# Fitting a minibinder to an ImmA/IrrE metallo-endopeptidase

A strand edge offers backbone hydrogen bonds, hydrophobic side chains need cover from water, and charged groups are costly to bury without partners. This site on an ImmA/IrrE family metallo-endopeptidase from Micrococcales posed all of these problems side by side.

Target sequence: MTGTYLHWRSDLPPYLLGATDGERIWMRSDLSQVERRCVLAHELAHLEHGHSTCQPGPVEDAVDRYAARYLLPDPRVIADALVWAGMRFDEAADVLWVTERLLRVRLDPSHLHPAELAIIRERVAAADFTA

Starting binder, 80 residues: VISAEEFRRQLMAIKDAIIEERRRRQREEGMDHLGPNTVLLSPEELDALAIIDRPISQYTPENAAAHLEEARALLRRVFR

In silico complex, binder last:
Amino acid sequence: MTGTYLHWRSDLPPYLLGATDGERIWMRSDLSQVERRCVLAHELAHLEHGHSTCQPGPVEDAVDRYAARYLLPDPRVIADALVWAGMRFDEAADVLWVTERLLRVRLDPSHLHPAELAIIRERVAAADFTA
Amino acid sequence: VISAEEFRRQLMAIKDAIIEERRRRQREEGMDHLGPNTVLLSPEELDALAIIDRPISQYTPENAAAHLEEARALLRRVFR
């Protein structure tokens, strides 16, 4: 095995943005640029973890978290985007070049490390919100 | 100075160039049976797409040119 097939599909259901079977990646051909970025990261995370079939919901959630950390590794960068966006997640996601859904995955309180939370809280508290 | 929107456009163009060059080489190698919507990416080409998606830090005016040059170097490497 020397490569990975990448297939573009125009006929996937709206709820399915991408898929993999361990050797092939399917992506919707009508994704926005930011969606392509996030979907590819998710499907590559499946490949990196050796997934070759549909995965259960908890495993899919873990893959989402892995992809989110891959694209958004630095909580300081996230905090600065949130400050700029006035805590509006859609605008913060735009400047971070991820979907809002992926940003919310990254910041899910049940999986956010306490040290990361402290960094974000400190930068938000230190921000100059005059006016 | 490169705007965030222009930076993103150029990165996507470089990723598209990787995919299009692979597609061109597949046609030259006689792999027409894959069709126009399928490419077989080498591990290096796939890694290049992933690396281009994760700039070491997020866009800043100061780092955009360096990130684009890194992406162009990856493009040149995978097609050498």
């Amino acid at each position: 095995m020397t490569g990975t097939y990448l297939h573009w599909r125009s006929d996937l259901p709206p709820y399915l943005l991408g898929a993999t079977d361990g050797e092939r990646i399917w992506m919707r051909s009508d994704l926005s640029q930011v969606e392509r970025r996030c979907v590819l990261a998710h499907e590559l995370a499946h490949l990196e973890h050796g997934h070759s079939t549909c995965q259960p919901g908890p495993v899919e959630d873990a893959v989402d978290r892995y992809a989110a950390r891959y694209l958004l590794p630095d909580p300081r960068v996230i905090a600065d985007a949130l400050v700029w966006a006035g805590m509006r997640f859609d605008e913060a996601a735009d400047v971070l070049w991820v979907t809002e859904r992926l940003l919310r995955v990254r910041l899910d309180p049940s999986h956010l490390h306490p040290a990361e939370l402290a960094i974000i809280r400190e930068r938000v508290a230190a921000a100059d919100f005059t006016a | 100075v490169i705007s965030a929107e222009e930076f993103r456009r150029q990165l996507m163009a470089i990723k598209d160039a990787i995919i299009e060059e692979r597609r061109r080489r597949q046609r030259e190698e006689g792999m027409d049976h894959l069709g126009p919507n399928t490419v077989l990416l080498s591990p290096e080409e796939l890694d290049a797409l992933a690396i281009i998606d994760r700039p070491i830090s997020q866009y800043t005016p100061e780092n955009a040119a360096a990130h684009l040059e890194e992406a162009r170097a990856l493009l040149r490497r995978v097609f050498r």

Nothing was tested at the bench, so every structure and change in binding here is a computed prediction. Each candidate added one binder mutation to the running best, initially the starting design.

## The helical face and the paired strand

Asp53 to Ser, in the binder's second helix, was predicted to bind about equally well and was not kept. Aspartate had rested against target Arg37 and hydrogen-bonded to it through the backbone. Serine only grazed target Arg37, Tyr70 and Leu71, suggesting that the old contacts contributed little in this setting.

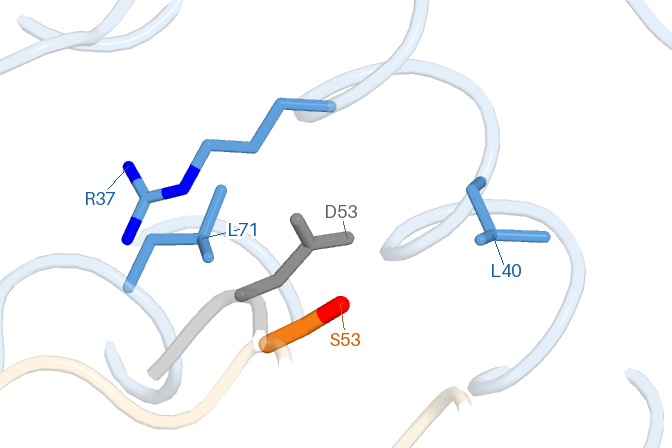
Asp53 to Ser is shown with target Arg37, Leu40 and Leu71, the old side chain gray, the new orange and the target residues blue. Each close-up shows one of several predicted models, with close polar atoms joined by dashes; a bond that most other predictions lack is treated as absent in the text.

Leu40 to Pro, in the binder's strand, was predicted to bind far worse. Leucine had lain across target Gly3, Thr4 and Tyr5, whereas this candidate could not be placed reliably. Proline restricts the backbone and lacks an amide hydrogen, so it probably distorted the strand.

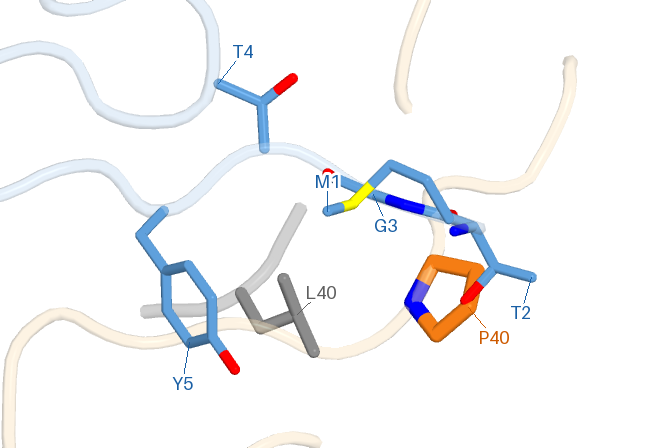
Leu40 to Pro is overlaid on the earlier pose beside target Gly3, Thr4 and Tyr5.

Met12 to Glu, in the first helix, was predicted to bind better and became the running best. Methionine had touched target Gln33 and Trp97. Glutamate stayed against Gln33, hydrogen-bonded to it and formed a salt bridge with target Arg36, a charge match that plausibly explained the gain. Elsewhere, binder Pro55 settled against target Leu71 and Pro73, while binder Arg54 lost its hydrogen bond to target Tyr70.

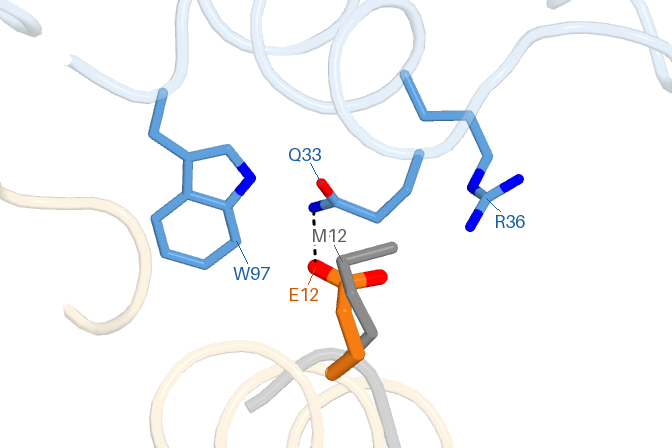
Met12 to Glu appears with target Gln33, Arg36 and Trp97.

With Leu41 to Phe, the design was predicted to bind far worse. This strand leucine had paired its backbone with target Thr4 and leaned on target Leu6. No dependable pose emerged, perhaps because the rigid ring did not fit the space leucine had filled.

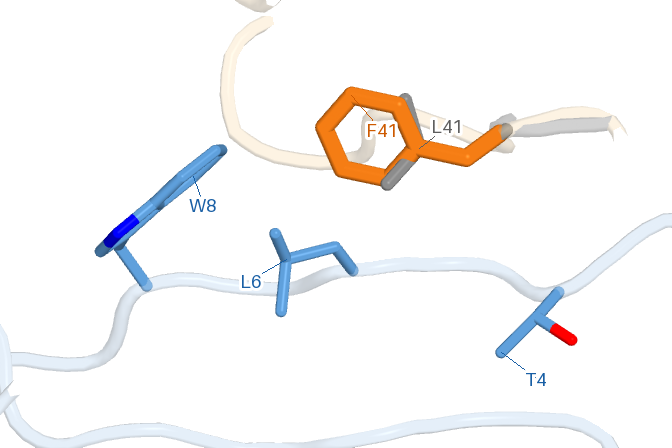
Leu41 to Phe is overlaid on the earlier pose with target Thr4, Leu6 and Trp8.

Leu46 to Ser, in the second helix, was also predicted to bind far worse. Leucine had reached between target Thr4 and Leu44, linking strand to helix. The candidate's placement was uncertain, but a small polar serine would probably leave that space unfilled.

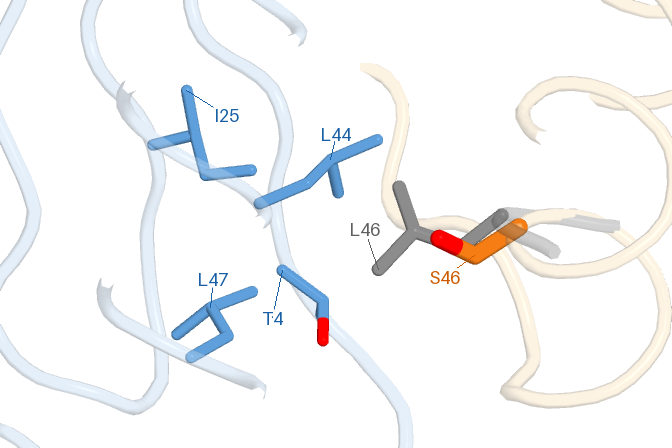
Leu46 to Ser is superimposed on the earlier pose near target Thr4, Leu44 and Leu47.

A candidate carrying Asp53 to Tyr was predicted to bind much worse. Aspartate by now had a salt bridge with target Arg37 alongside its backbone hydrogen bond. Tyrosine lost both and lay against target Arg37 and Leu40, while binder Pro55 left target Leu71. Since serine had been tolerated earlier, bulk may have mattered as well as charge.

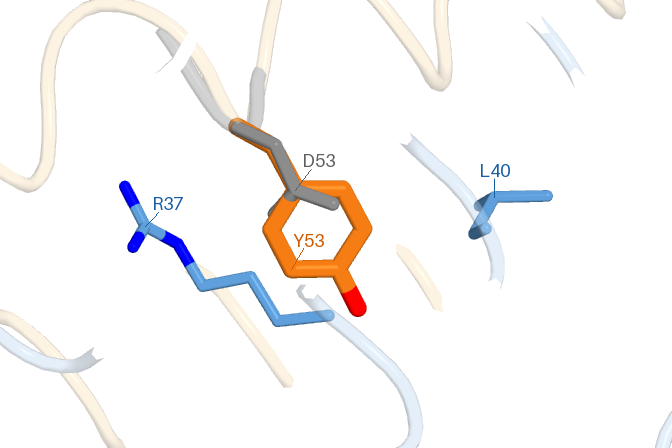
Asp53 to Tyr is drawn beside target Arg37 and Leu40.

Back on the strand, Leu41 to Gln was predicted to bind far worse. Leucine's contacts with target Thr4 and Leu6 gave way to an unresolved pose. Together with the phenylalanine result, this suggested a need for both hydrophobic character and a leucine-like shape.

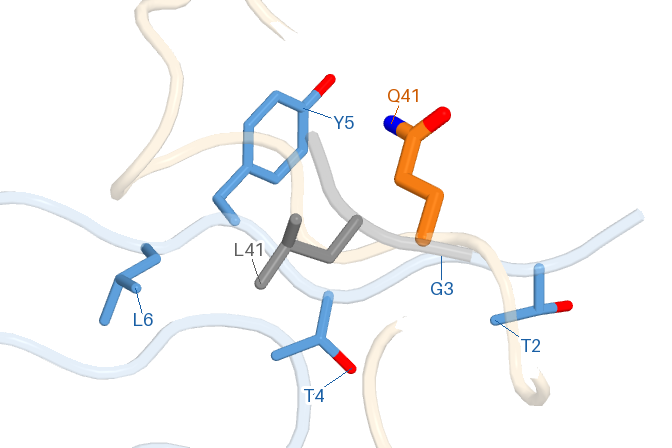
Leu41 to Gln is laid onto the earlier pose with target Thr4, Tyr5 and Leu6.

## Around the target's Arg36, Leu71 and Trp8

Lys15 to Met, in the first helix, was predicted to bind far worse. Lysine had made no lasting target contact, and methionine only brushed target Arg36 and Leu40. The contacts did not explain so large a loss.

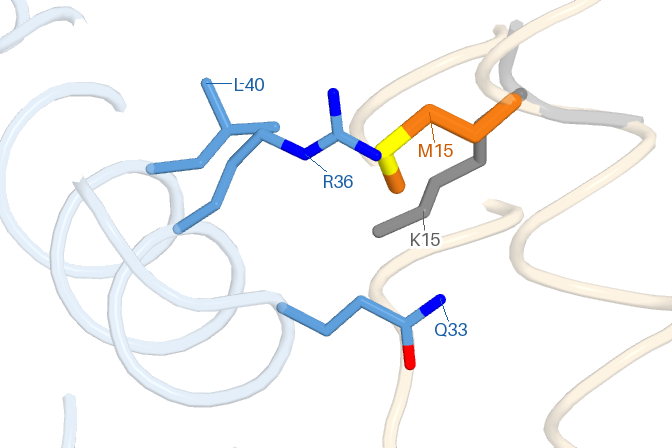
Lys15 to Met appears with target Gln33, Arg36 and Leu40.

Changing Pro55 to Phe, in the second helix, gave a candidate predicted to bind much worse. Proline had nestled against target Leu71 and Pro73, but the candidate had no trustworthy pose. Either aromatic bulk or the loss of proline's backbone constraint could have been responsible.

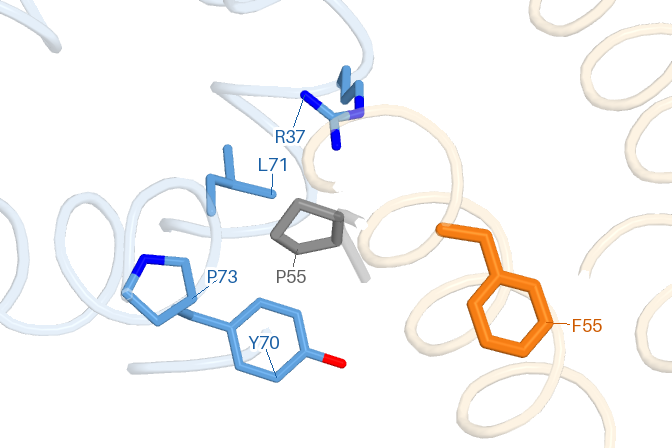
Pro55 to Phe is overlaid on the earlier pose near target Tyr70, Leu71 and Pro73.

Asn37 to Asp, in the loop before the binder's strand, was predicted to bind better and was carried forward. Both residues paired their backbones with target Trp8, and binder Val39 gained contact with target Leu6. The strand may have seated more snugly, although no contact revealed a role for the new charge.

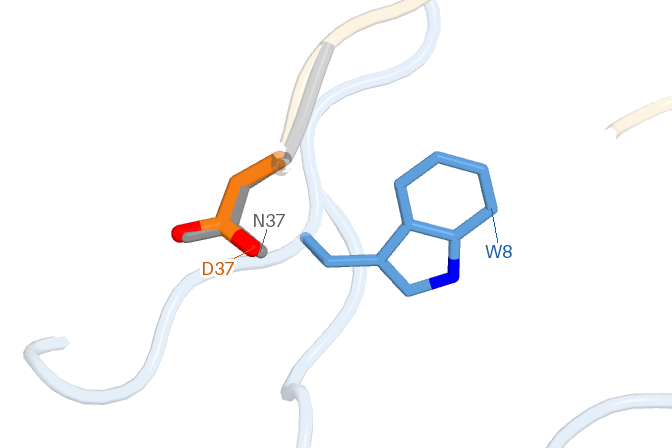
Asn37 to Asp is shown beside target Trp8.

With Lys15 to Trp, the design was predicted to bind better, making it the running best. Where lysine had lacked a steady partner, tryptophan covered target Arg36 and Leu40. Its broad, flat ring can lie against both arginine and leucine, probably supplying packing that flexible methionine had not. Wider shifts may also have contributed: binder Asp53 gained a salt bridge with target Arg36, binder Arg8 pressed against target Val95, and binder Pro55 left target Leu71 and Pro73.

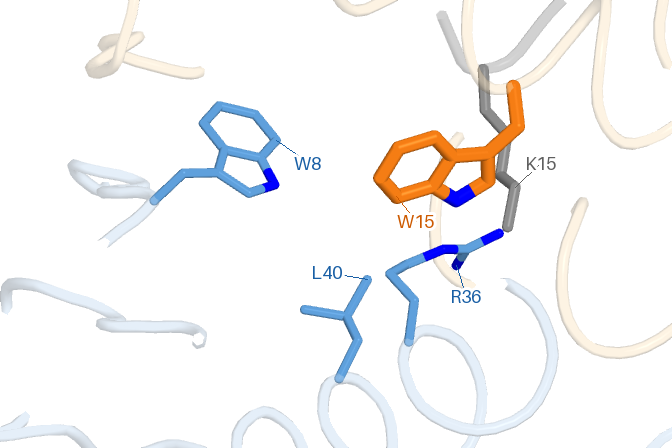
Lys15 to Trp is drawn with target Trp8, Arg36 and Leu40.

Asp53 to Ser, repeated on this background, was predicted to bind worse. Serine retained the backbone hydrogen bond to target Arg37 but lost the salt bridge with target Arg36. Binder Asp16 picked up that arginine, and binder Arg8 lost its packing against target Val95. A formerly neutral mutation had apparently become costly once aspartate had a new partner.

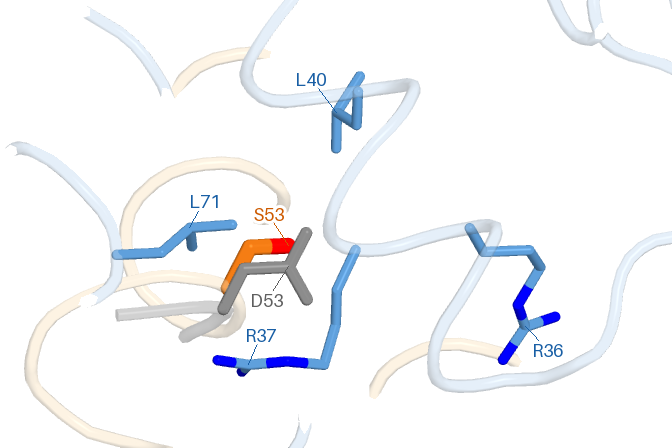
Asp53 to Ser appears with target Arg36, Arg37, Leu40 and Leu71.

## The target's Leu44 and the adjoining strand

Ala50 to Leu, in the second helix, was predicted to bind worse. Leucine preserved the backbone hydrogen bond to target Tyr70 and added packing against target Leu44 and Tyr70. Those contacts did not explain the decline, though crowding was one possibility.

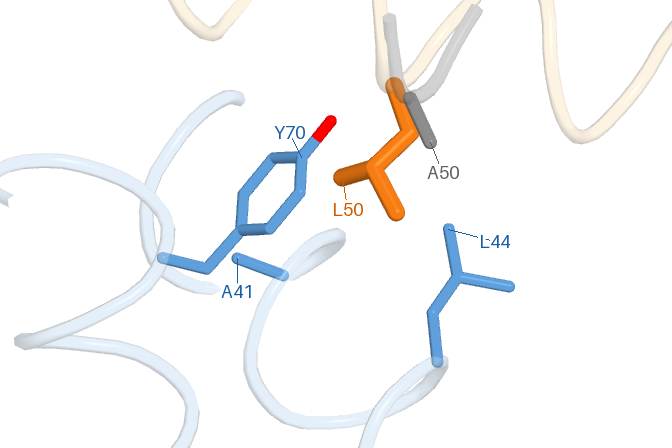
Ala50 to Leu is shown with target Ala41, Leu44 and Tyr70.

Shortening Leu46 to Ala produced a candidate predicted to bind far worse. Leucine had touched target Thr4 and Leu44, while alanine held no steady contact. Both nonpolar alanine and polar serine had fared badly, pointing to lost reach and volume as the likely cause.

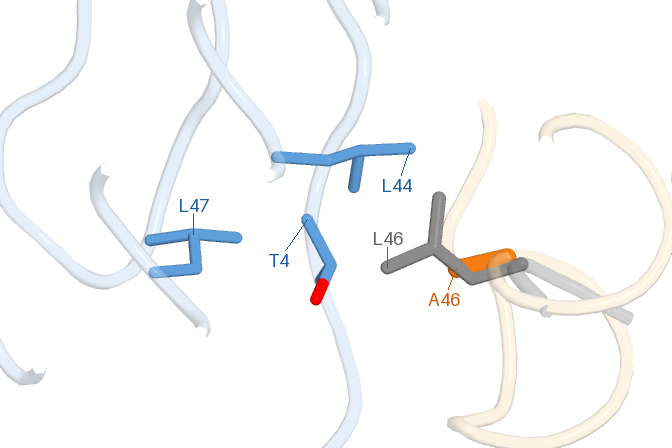
Leu46 to Ala appears beside target Thr4, Leu44 and Leu47.

Ser42 to His, in the loop after the strand, left predicted binding essentially unchanged and was not adopted. Serine had only skimmed target Thr2 and Gly3, and histidine found no lasting partner. This position seemed peripheral, even though binder Arg8 lost its packing against target Val95.

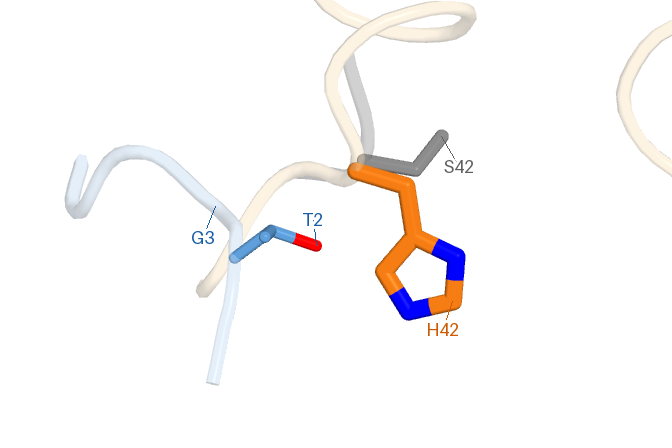
Ser42 to His is drawn with target Thr2 and Gly3.

Val39 to Phe, within the strand, was predicted to bind far worse. Backbone pairing with target Leu6 and contact with target Trp8 survived, but packing against Leu6 vanished. Binder Trp15 also left target Leu40, and binder Arg8 lost its hold on target Val95. The larger ring may have shifted the binder enough to loosen distant contacts.

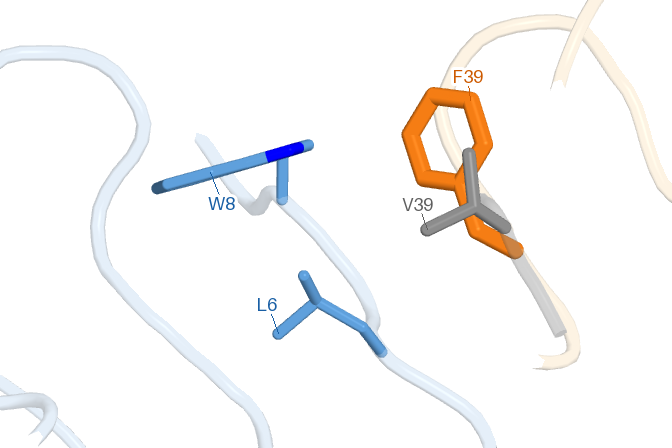
Val39 to Phe is shown with target Leu6 and Trp8.

## The whole interface

The overall best design combined Met12 to Glu, Asn37 to Asp and Lys15 to Trp. It was predicted to bind far better than the start, with a confidently modelled interface.

Final sequence: VISAEEFRRQLEAIWDAIIEERRRRQREEGMDHLGPDTVLLSPEELDALAIIDRPISQYTPENAAAHLEEARALLRRVFR

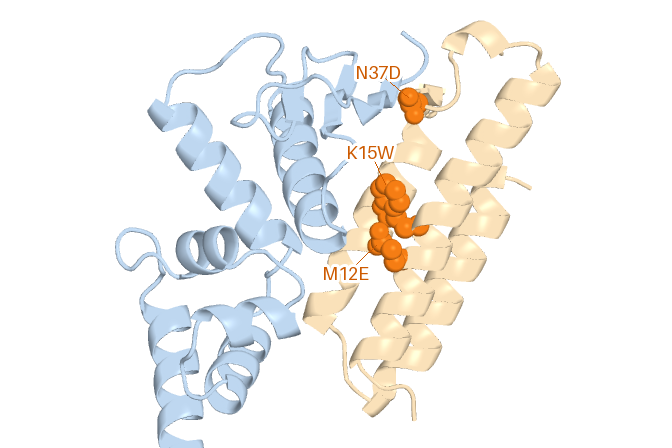
The final complex shows the target in pale blue and the binder in pale orange, with mutated side chains as orange spheres.

The predictions favored a binder that paired its backbone with target Trp8, Leu6 and Thr4 through positions 37, 39 and 41. Aspartate was preferred to asparagine at 37, while aliphatic side chains suited binder Val39, Leu40 and Leu41. Binder position 46 appeared to need leucine's reach to span target Thr4 and Leu44.

Around target Arg36, they favored acids at binder positions 12 and 53, together with tryptophan at 15. Binder Arg8 bonded to the backbone of target Asp94 and Val95, though no candidate tested that position.

On the binder, the predictions argued against proline at 40, phenylalanine at 39, 41 or 55, glutamine at 41, small residues at 46, added bulk at 50 or 53, and methionine at 15. Extra size was favored only at 15, where a flat ring could cover both an arginine and a leucine.